Variants of a minibinder against a Vibrio HxlR-type protein

The target was an HTH hxlR-type domain-containing protein from Vibrio.

Target sequence: MDVNIKSPRIPINDTVALQQLERISTKWVTHILWHLDSSESARFGELQYSLNGISAKMLSHRLKMLEEIGWVWREQQPTIPVTVYYGLTKSGRVVANGLYRWIDHVVENEREPLLESN

Starting minibinder sequence: SELEEELRELMRRITEVFLALVENKEMSPDDMSEYLNLFNGVYDSRSEEEVRANAEDLMEFLEELVKKYGGSERMREQKELHKEYIEVKLKAL

Backbone model:
């Protein structure tokens, strides 16, 4: 009953919590996680195309960071040209699912305004 | 078409040089990863605007690689092949 059970409060200065907030707040990270959760995997160029406005250099750096922290996996395919695929690890999917639950709640409230007693 | 056939042949040559660079350990794993991403960006570009933007990132990085691996004739060849690929791809659009 995680939704209805109040967890102990994490201190505002908790180093691990602050690090996670910084990771999520890094530009394009949530967009990347969202796209990769909607498909089993994506080619680099497909991901860049779907994230309109991101440069290849920026996307490459973000994907490297996500791979290093263990949220994204990377796979090379022996094709001509050699192609690169990315997808979510189990840990990355946990983060993405949390984002989706939050977004679903916000979108639902935008379309069905809360009563004033709230 | 003739341009599409030229692109396919350049792609085969680019892939062959890349595999030789990897086999002979002429590029670090980190450099290889970034190179592949930037190149895949160019390869998958579908408009002149996308090709020009992604090519700028790729060629800038290839210039860095040629400097970093100054003794590698293959690295210089790879850079020149990508220049040619980009030129032909822009003509094909």
């Amino acid at each position: 009953m995680d939704v209805n059970i109040k967890s102990p409060r994490i201190p505002i200065n908790d180093t691990v919590a602050l690090q996670q907030l910084e990771r999520i707040s890094t530009k394009w990270v949530t967009h990347i996680l969202w796209h990769l959760d909607s498909s089993e995997s994506a080619r680099f160029g497909e991901l860049q195309y779907s994230l309109n406005g991101i440069s290849a250099k920026m996307l490459s750096h973000r994907l490297k960071m996500l791979e290093e922290i263990g949220w994204v996996w990377r796979e090379q395919q022996p094709t001509i040209p050699v192609t690169v695929y990315y997808g979510l690890t189990k840990s990355g999917r946990v983060v993405a699912n949390g984002l989706y639950r939050w977004i679903d709640h916000v979108v639902e409230n935008e379309r069905e305004p809360l009563l004033e007693s709230n | 078409s003739e341009l599409e056939e030229e692109l396919r042949e350049l792609m085969r040559r680019i892939t062959e040089v890349f595999l030789a660079l990897v086999e002979n350990k002429e590029m670090s794993p980190d450099d290889m990863s970034e190179y592949l991403n930037l190149f895949n960006g160019v390869y998958d570009s579908r408009s002149e605007e996308e090709v020009r933007a992604n090519a700028e990132d790729l060629m800038e990085f290839l210039e860095e690689l040629v400097k970093k691996y100054g003794g590698s004739e293959r690295m210089r060849e790879q850079k020149e092949l990508h220049k040619e690929y980009i030129e032909v791809k822009l003509k094909a659009l």

All structures and binding effects were computed, not measured.

The first step was G41A, in the binder's second helix, where Gly41 only grazed target Phe44 and Gln48. Predicted affinity was much higher than for the starting design. Ala41 rested against Phe44, which binder Asn40 no longer did, and binder Glu50 reached target Tyr49. The added methyl group probably filled a small gap beside the aromatic ring, and alanine also favors a helix more than glycine does. This variant became the reference, the design on which further mutations were made and judged.

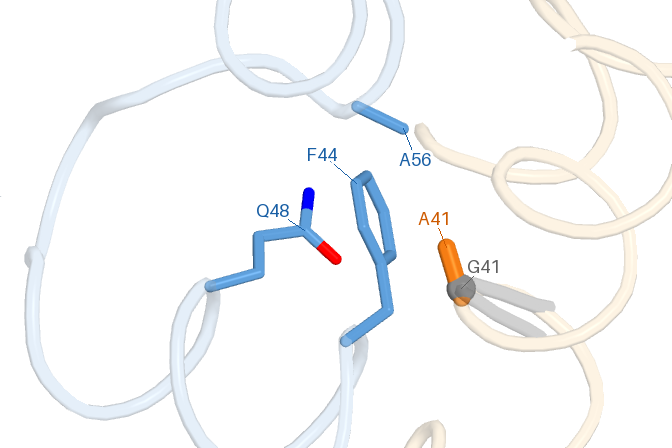
G41A is shown with the old residue in gray, the new one in orange, and target Phe44, Gln48 and Ala56 in blue. Dashes in these pictures mark polar contacts in a single prediction; the text goes by what most predictions agree on, which may be fewer bonds.

Next door, N40H replaced an asparagine that hydrogen-bonded to the target backbone at Val82 and Val84 and lay against Thr83. The model suggested that this left affinity far lower than before. His40 still touched Thr83 and Val84 but bonded only to Val82, while binder Leu36 and Asn37 lost packing with target Gln76 and Tyr86, respectively. A rigid ring probably fitted this stretch of backbone less well than an amide. Asn40 was retained.

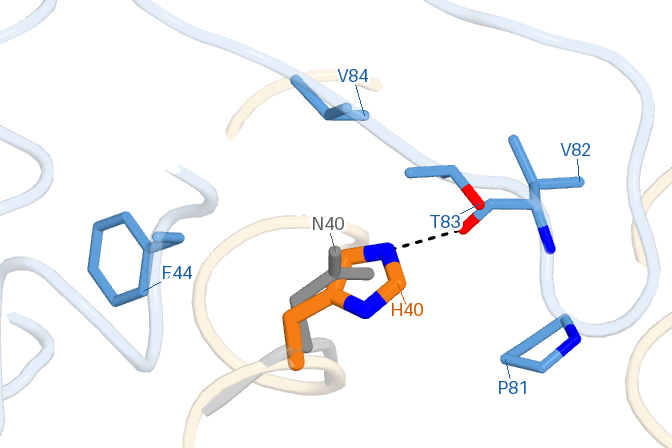
N40H is shown beside target Phe44, Val82, Thr83 and Val84.

The third step was M11E+M32Q. Met11, in the binder's first helix, lay against target Pro81, and Met32, in the second, brushed target Gln76. Compared with the reference, this binder showed a gain in predicted affinity. Glu11 still met Pro81, and Gln32 had no lasting contact with the target, so the contacts did not explain the gain. Polar side chains may have suited partly exposed positions, but neither mutation was tested alone. Both joined G41A in the new reference.

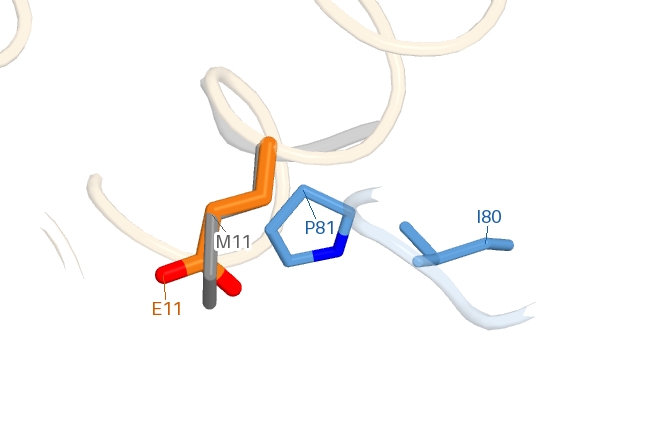
M11E is shown beside target Ile80 and Pro81.

S33D changed a second-helix serine that hydrogen-bonded to target Arg74. The variant was expected to keep about the affinity of the reference. Asp33 formed salt bridges with target Lys64 and Arg74 but also came near target Glu67, so repulsion and the cost of shedding water may have offset the attraction. The mutation was not kept.

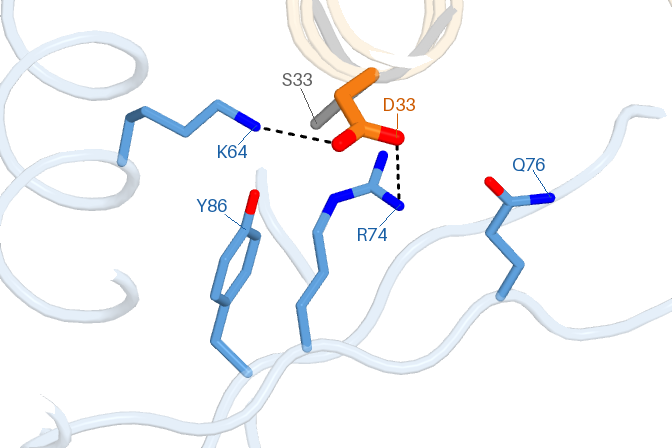
S33D is shown with target Lys64, Arg74, Gln76 and Tyr86.

F18N removed a first-helix aromatic ring that leaned on target Val82. Introduced into this binder, it was a neutral change for predicted binding. Asn18 scarcely reached Val82, and binder Ser33 added a hydrogen bond to target Arg74 through its backbone. The ring's contact seemed to contribute little, though Phe18 stayed in the reference.

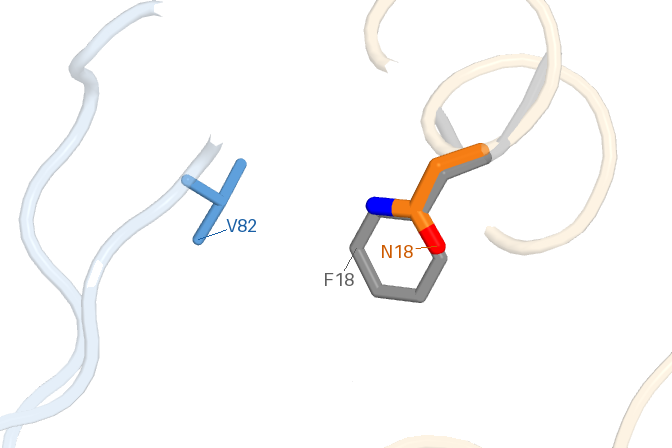
F18N is shown next to target Val82.

E48K reversed the charge of a third-helix glutamate that had no regular partner on the target. Set against the reference, the computed outcome was a wash. Lys48 also stayed clear of the target, presumably too distant for its charge to matter, although binder Asp57 picked up a hydrogen bond to the backbone of target Ala56. The reference was unchanged.

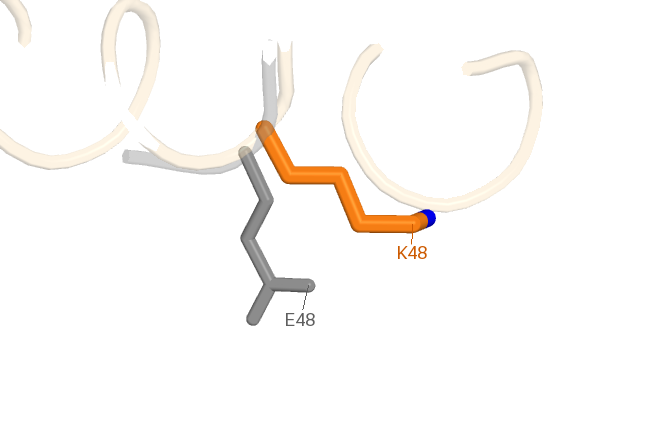
E48K is shown with no target residue near enough to draw.

S33N returned to the binder serine that bonded to target Arg74. Modelled affinity was similar to that of the reference. Asn33 preserved the hydrogen bond and also lay along Arg74, suggesting that several small polar side chains could serve equally here. Ser33 remained.

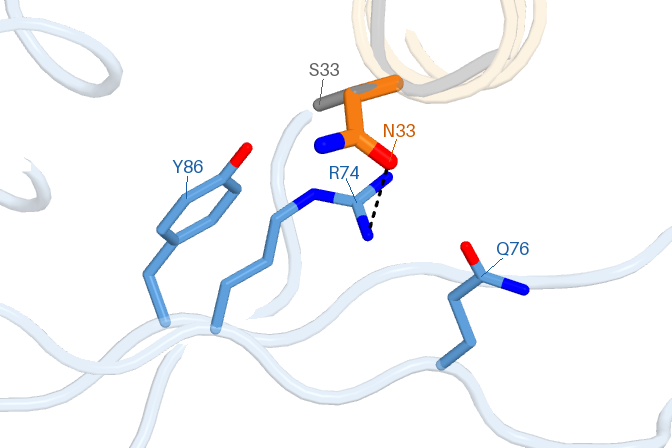
S33N is shown with target Arg74, Gln76 and Tyr86.

R12V shortened a first-helix side chain that rested on target Ile80. The model suggested that affinity stayed about where it was. Val12 still touched Ile80, probably standing in for the nonpolar stem of arginine. Binder Arg8 gained packing and a backbone hydrogen bond at Ile80, while binder Asn40 and Glu50 lost touch with target Thr83 and Tyr49, respectively. The mutation was not carried forward.

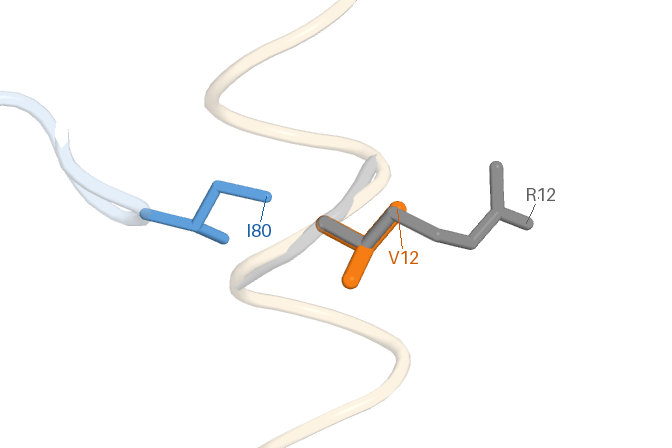
R12V is shown next to target Ile80.

S33N+N40Q altered the binder serine that bonded to target Arg74 and the asparagine that bonded to the backbone of target Val82 and Val84. Relative to the reference, this binder showed essentially no change in predicted affinity. Asn33 behaved as it had alone. Gln40 bonded to Val84, gave up the Val82 bond, and lay against target Arg43, Phe44 and Thr83. Since S33N was neutral by itself, the longer amide appeared to be tolerated, perhaps because added packing made up for the lost bond. Neither mutation was kept.

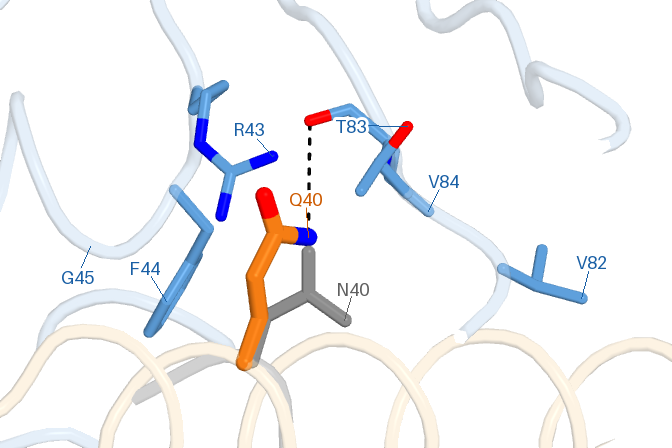
N40Q is shown among target Arg43, Phe44, Val82, Thr83 and Val84.

N40F put a nonpolar ring in place of that same backbone-binding amide. The variant was predicted to lose affinity for the target. Phe40 touched target Arg43, Pro81, Val82 and Thr83, but its side chain could form no hydrogen bonds, and it probably left backbone polar groups covered and unpaired. Histidine had cost more despite keeping the Val82 bond, so shape seemed to matter as well as bonding. Asn40 stayed.

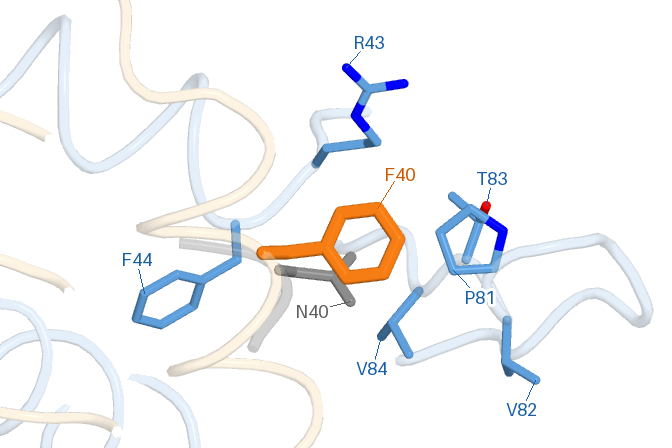
N40F is shown among target Arg43, Pro81, Val82, Thr83 and Val84.

L36Y+A41G fell in the binder's second helix, where Leu36 nestled against target Gln76, Val82 and Val84, and Ala41 against target Phe44. Together they were a setback for predicted binding. Tyr36 kept the leucine's partners, but Gly41 only skimmed Phe44 and Gln48. Among other shifts, binder Glu34 bonded to target Ser60, and binder Phe18 parted from Val82. Given the first step, the missing methyl group was the likely cause, and the tyrosine's own effect remained unknown. The pair was dropped.

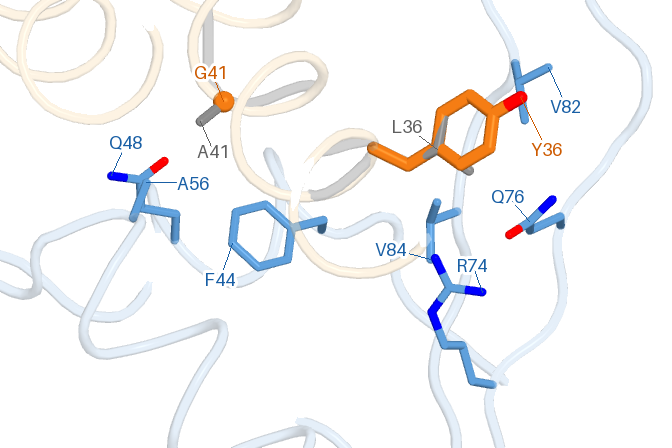
L36Y+A41G is shown with target Phe44, Gln48, Gln76, Val82 and Val84.

N37R replaced a second-helix asparagine that sat against target Phe44, Ser60 and Tyr86 and hydrogen-bonded to Ser60 and Tyr86. With the reference as the point of comparison, the computed outcome was a loss. Arg37 kept those contacts, and binder Glu60 gained a salt bridge with target Lys57. However, the new positive charge lay close to target Arg74, and repulsion, together with greater bulk, probably accounted for the result. Asn37 was retained.

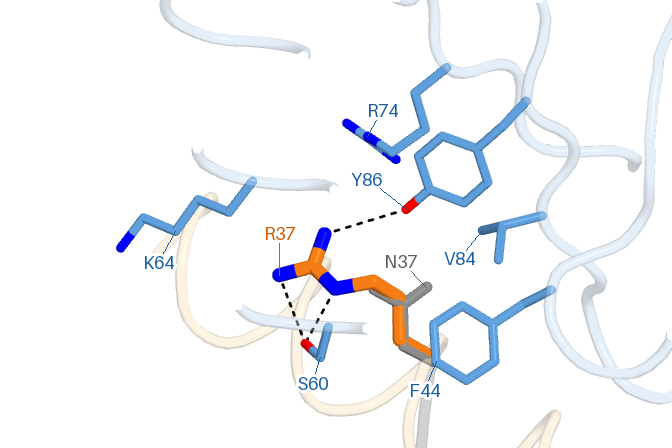
N37R is shown with target Phe44, Ser60, Arg74 and Tyr86.

D30Q+A41D changed second-helix residues that formed a salt bridge with target Lys64 and touched target Phe44, respectively. Predicted affinity was lower than for the reference. Gln30 met Lys64 without the charge pairing, while Asp41 stayed against Phe44 and bonded to the backbone of target Gly45. Nearby packing with target Ala56, Ser60 and Thr83 weakened. Either the missing salt bridge or a charge pressed against an aromatic ring could have been responsible, and this step could not separate them. Neither mutation was kept.

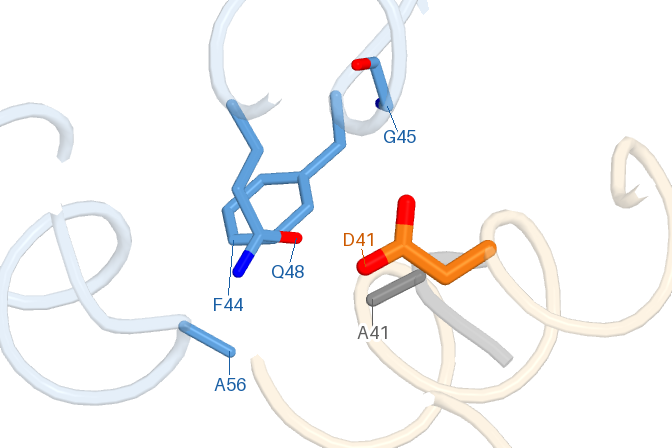
A41D is shown with target Phe44, Gly45, Gln48 and Ala56.

N37Y placed an aromatic side chain where the binder's asparagine had bonded to target Ser60 and Tyr86. The model suggested that this left affinity far lower than before. Tyr37 pressed against target Phe44, Ser60, Arg74 and Tyr86 without those hydrogen bonds. The links from binder Asp30 to target Lys64 and from binder Ser33 to Arg74 also disappeared, which implied that the ring crowded its polar neighborhood. The reference stood.

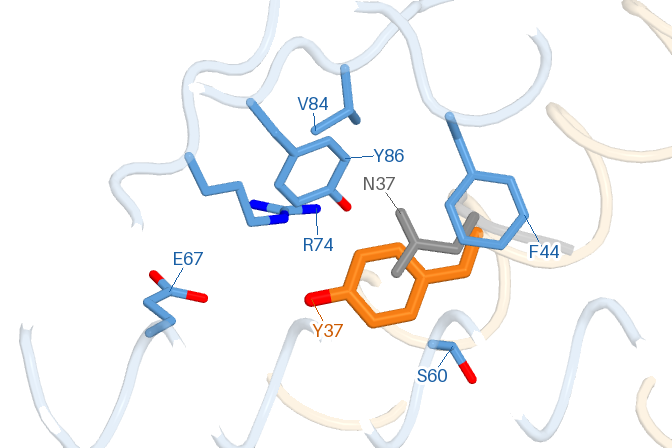
N37Y is shown among target Phe44, Ser60, Arg74 and Tyr86.

N37W+F39M changed the same asparagine along with binder Phe39, which rested on target Pro81. The combination was a large setback for modelled binding. Met39 still met Pro81. Trp37 touched target Phe44, Ser60, Lys64 and Tyr86 and bonded to Tyr86, but the Ser60 bond and binder Asp30's salt bridge were lost. Excess bulk at position 37 would fit the arginine and tyrosine results, although a contribution from F39M could not be excluded. Both mutations were set aside.

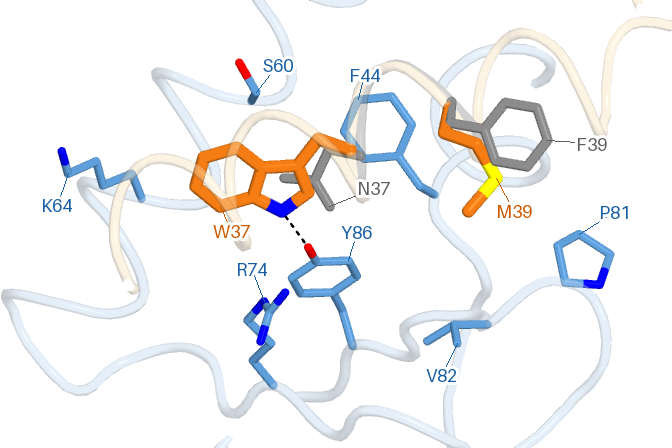
N37W+F39M is shown with target Phe44, Ser60, Lys64, Pro81 and Tyr86.

S33N+N37D changed the binder serine bonded to target Arg74 and the asparagine bonded to target Ser60 and Tyr86. The variant was expected to hold roughly the reference's affinity. Asn33 and Asp37 preserved those bonds, and binder Glu34 gained one to target His61. Aspartate closely matches asparagine in size and shape, which probably let it occupy the same space. The pair was not adopted.

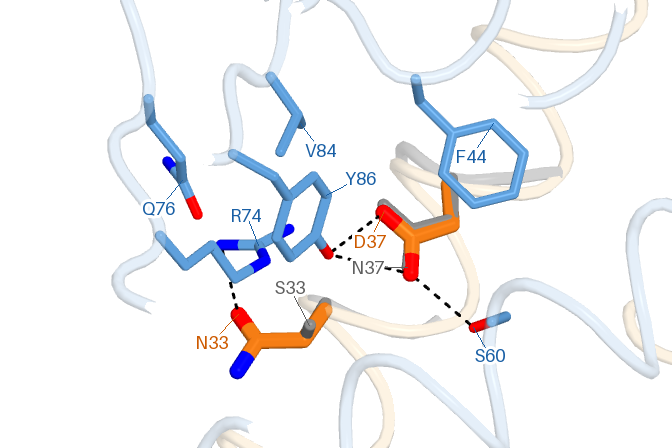
S33N+N37D is shown with target Phe44, Ser60, Arg74 and Tyr86.

The best design overall carried M11E+M32Q+G41A. Its predicted binding was far better than that of the starting design, and its interface was modelled with confidence.

Final sequence: SELEEELRELERRITEVFLALVENKEMSPDDQSEYLNLFNAVYDSRSEEEVRANAEDLMEFLEELVKKYGGSERMREQKELHKEYIEVKLKAL

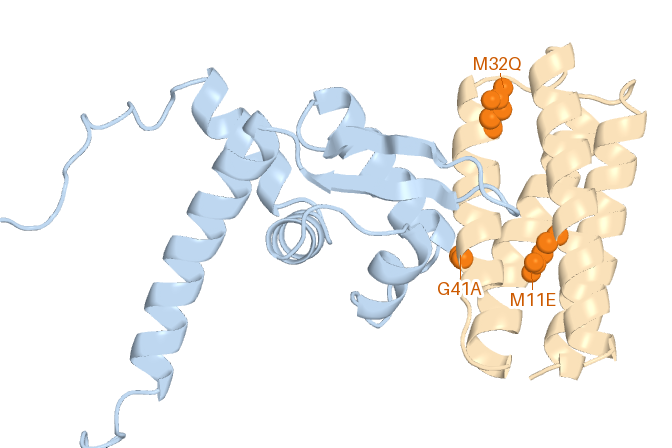
The whole final complex is shown with the target in pale blue, the binder in pale orange, and the side chains changed by M11E+M32Q+G41A as orange spheres.

The predictions favored an interface centered on the binder's second helix, especially positions 37, 40 and 41. Position 37 called for a compact polar side chain, asparagine or aspartate, bonding to target Ser60 and Tyr86. Position 40 called for an amide, asparagine or glutamine, reaching the target backbone around Val84. Position 41 did best with alanine against target Phe44.

Around this center, the predictions were more permissive. Binder position 33 accepted serine, asparagine or aspartate opposite target Arg74, the mutations tried at 12, 18 and 48 made little difference, and Glu11 and Gln32 were favored as a pair. Binder Asp30, Leu36 and Phe39 contacted the target but were never changed alone, so their requirements remained open.

The models argued against rings at binder positions 37 and 40, a long positive side chain near target Arg74, and glycine or possibly aspartate at binder position 41. At the center of this site, they favored modest side chains that fitted closely and paired with the target's polar groups.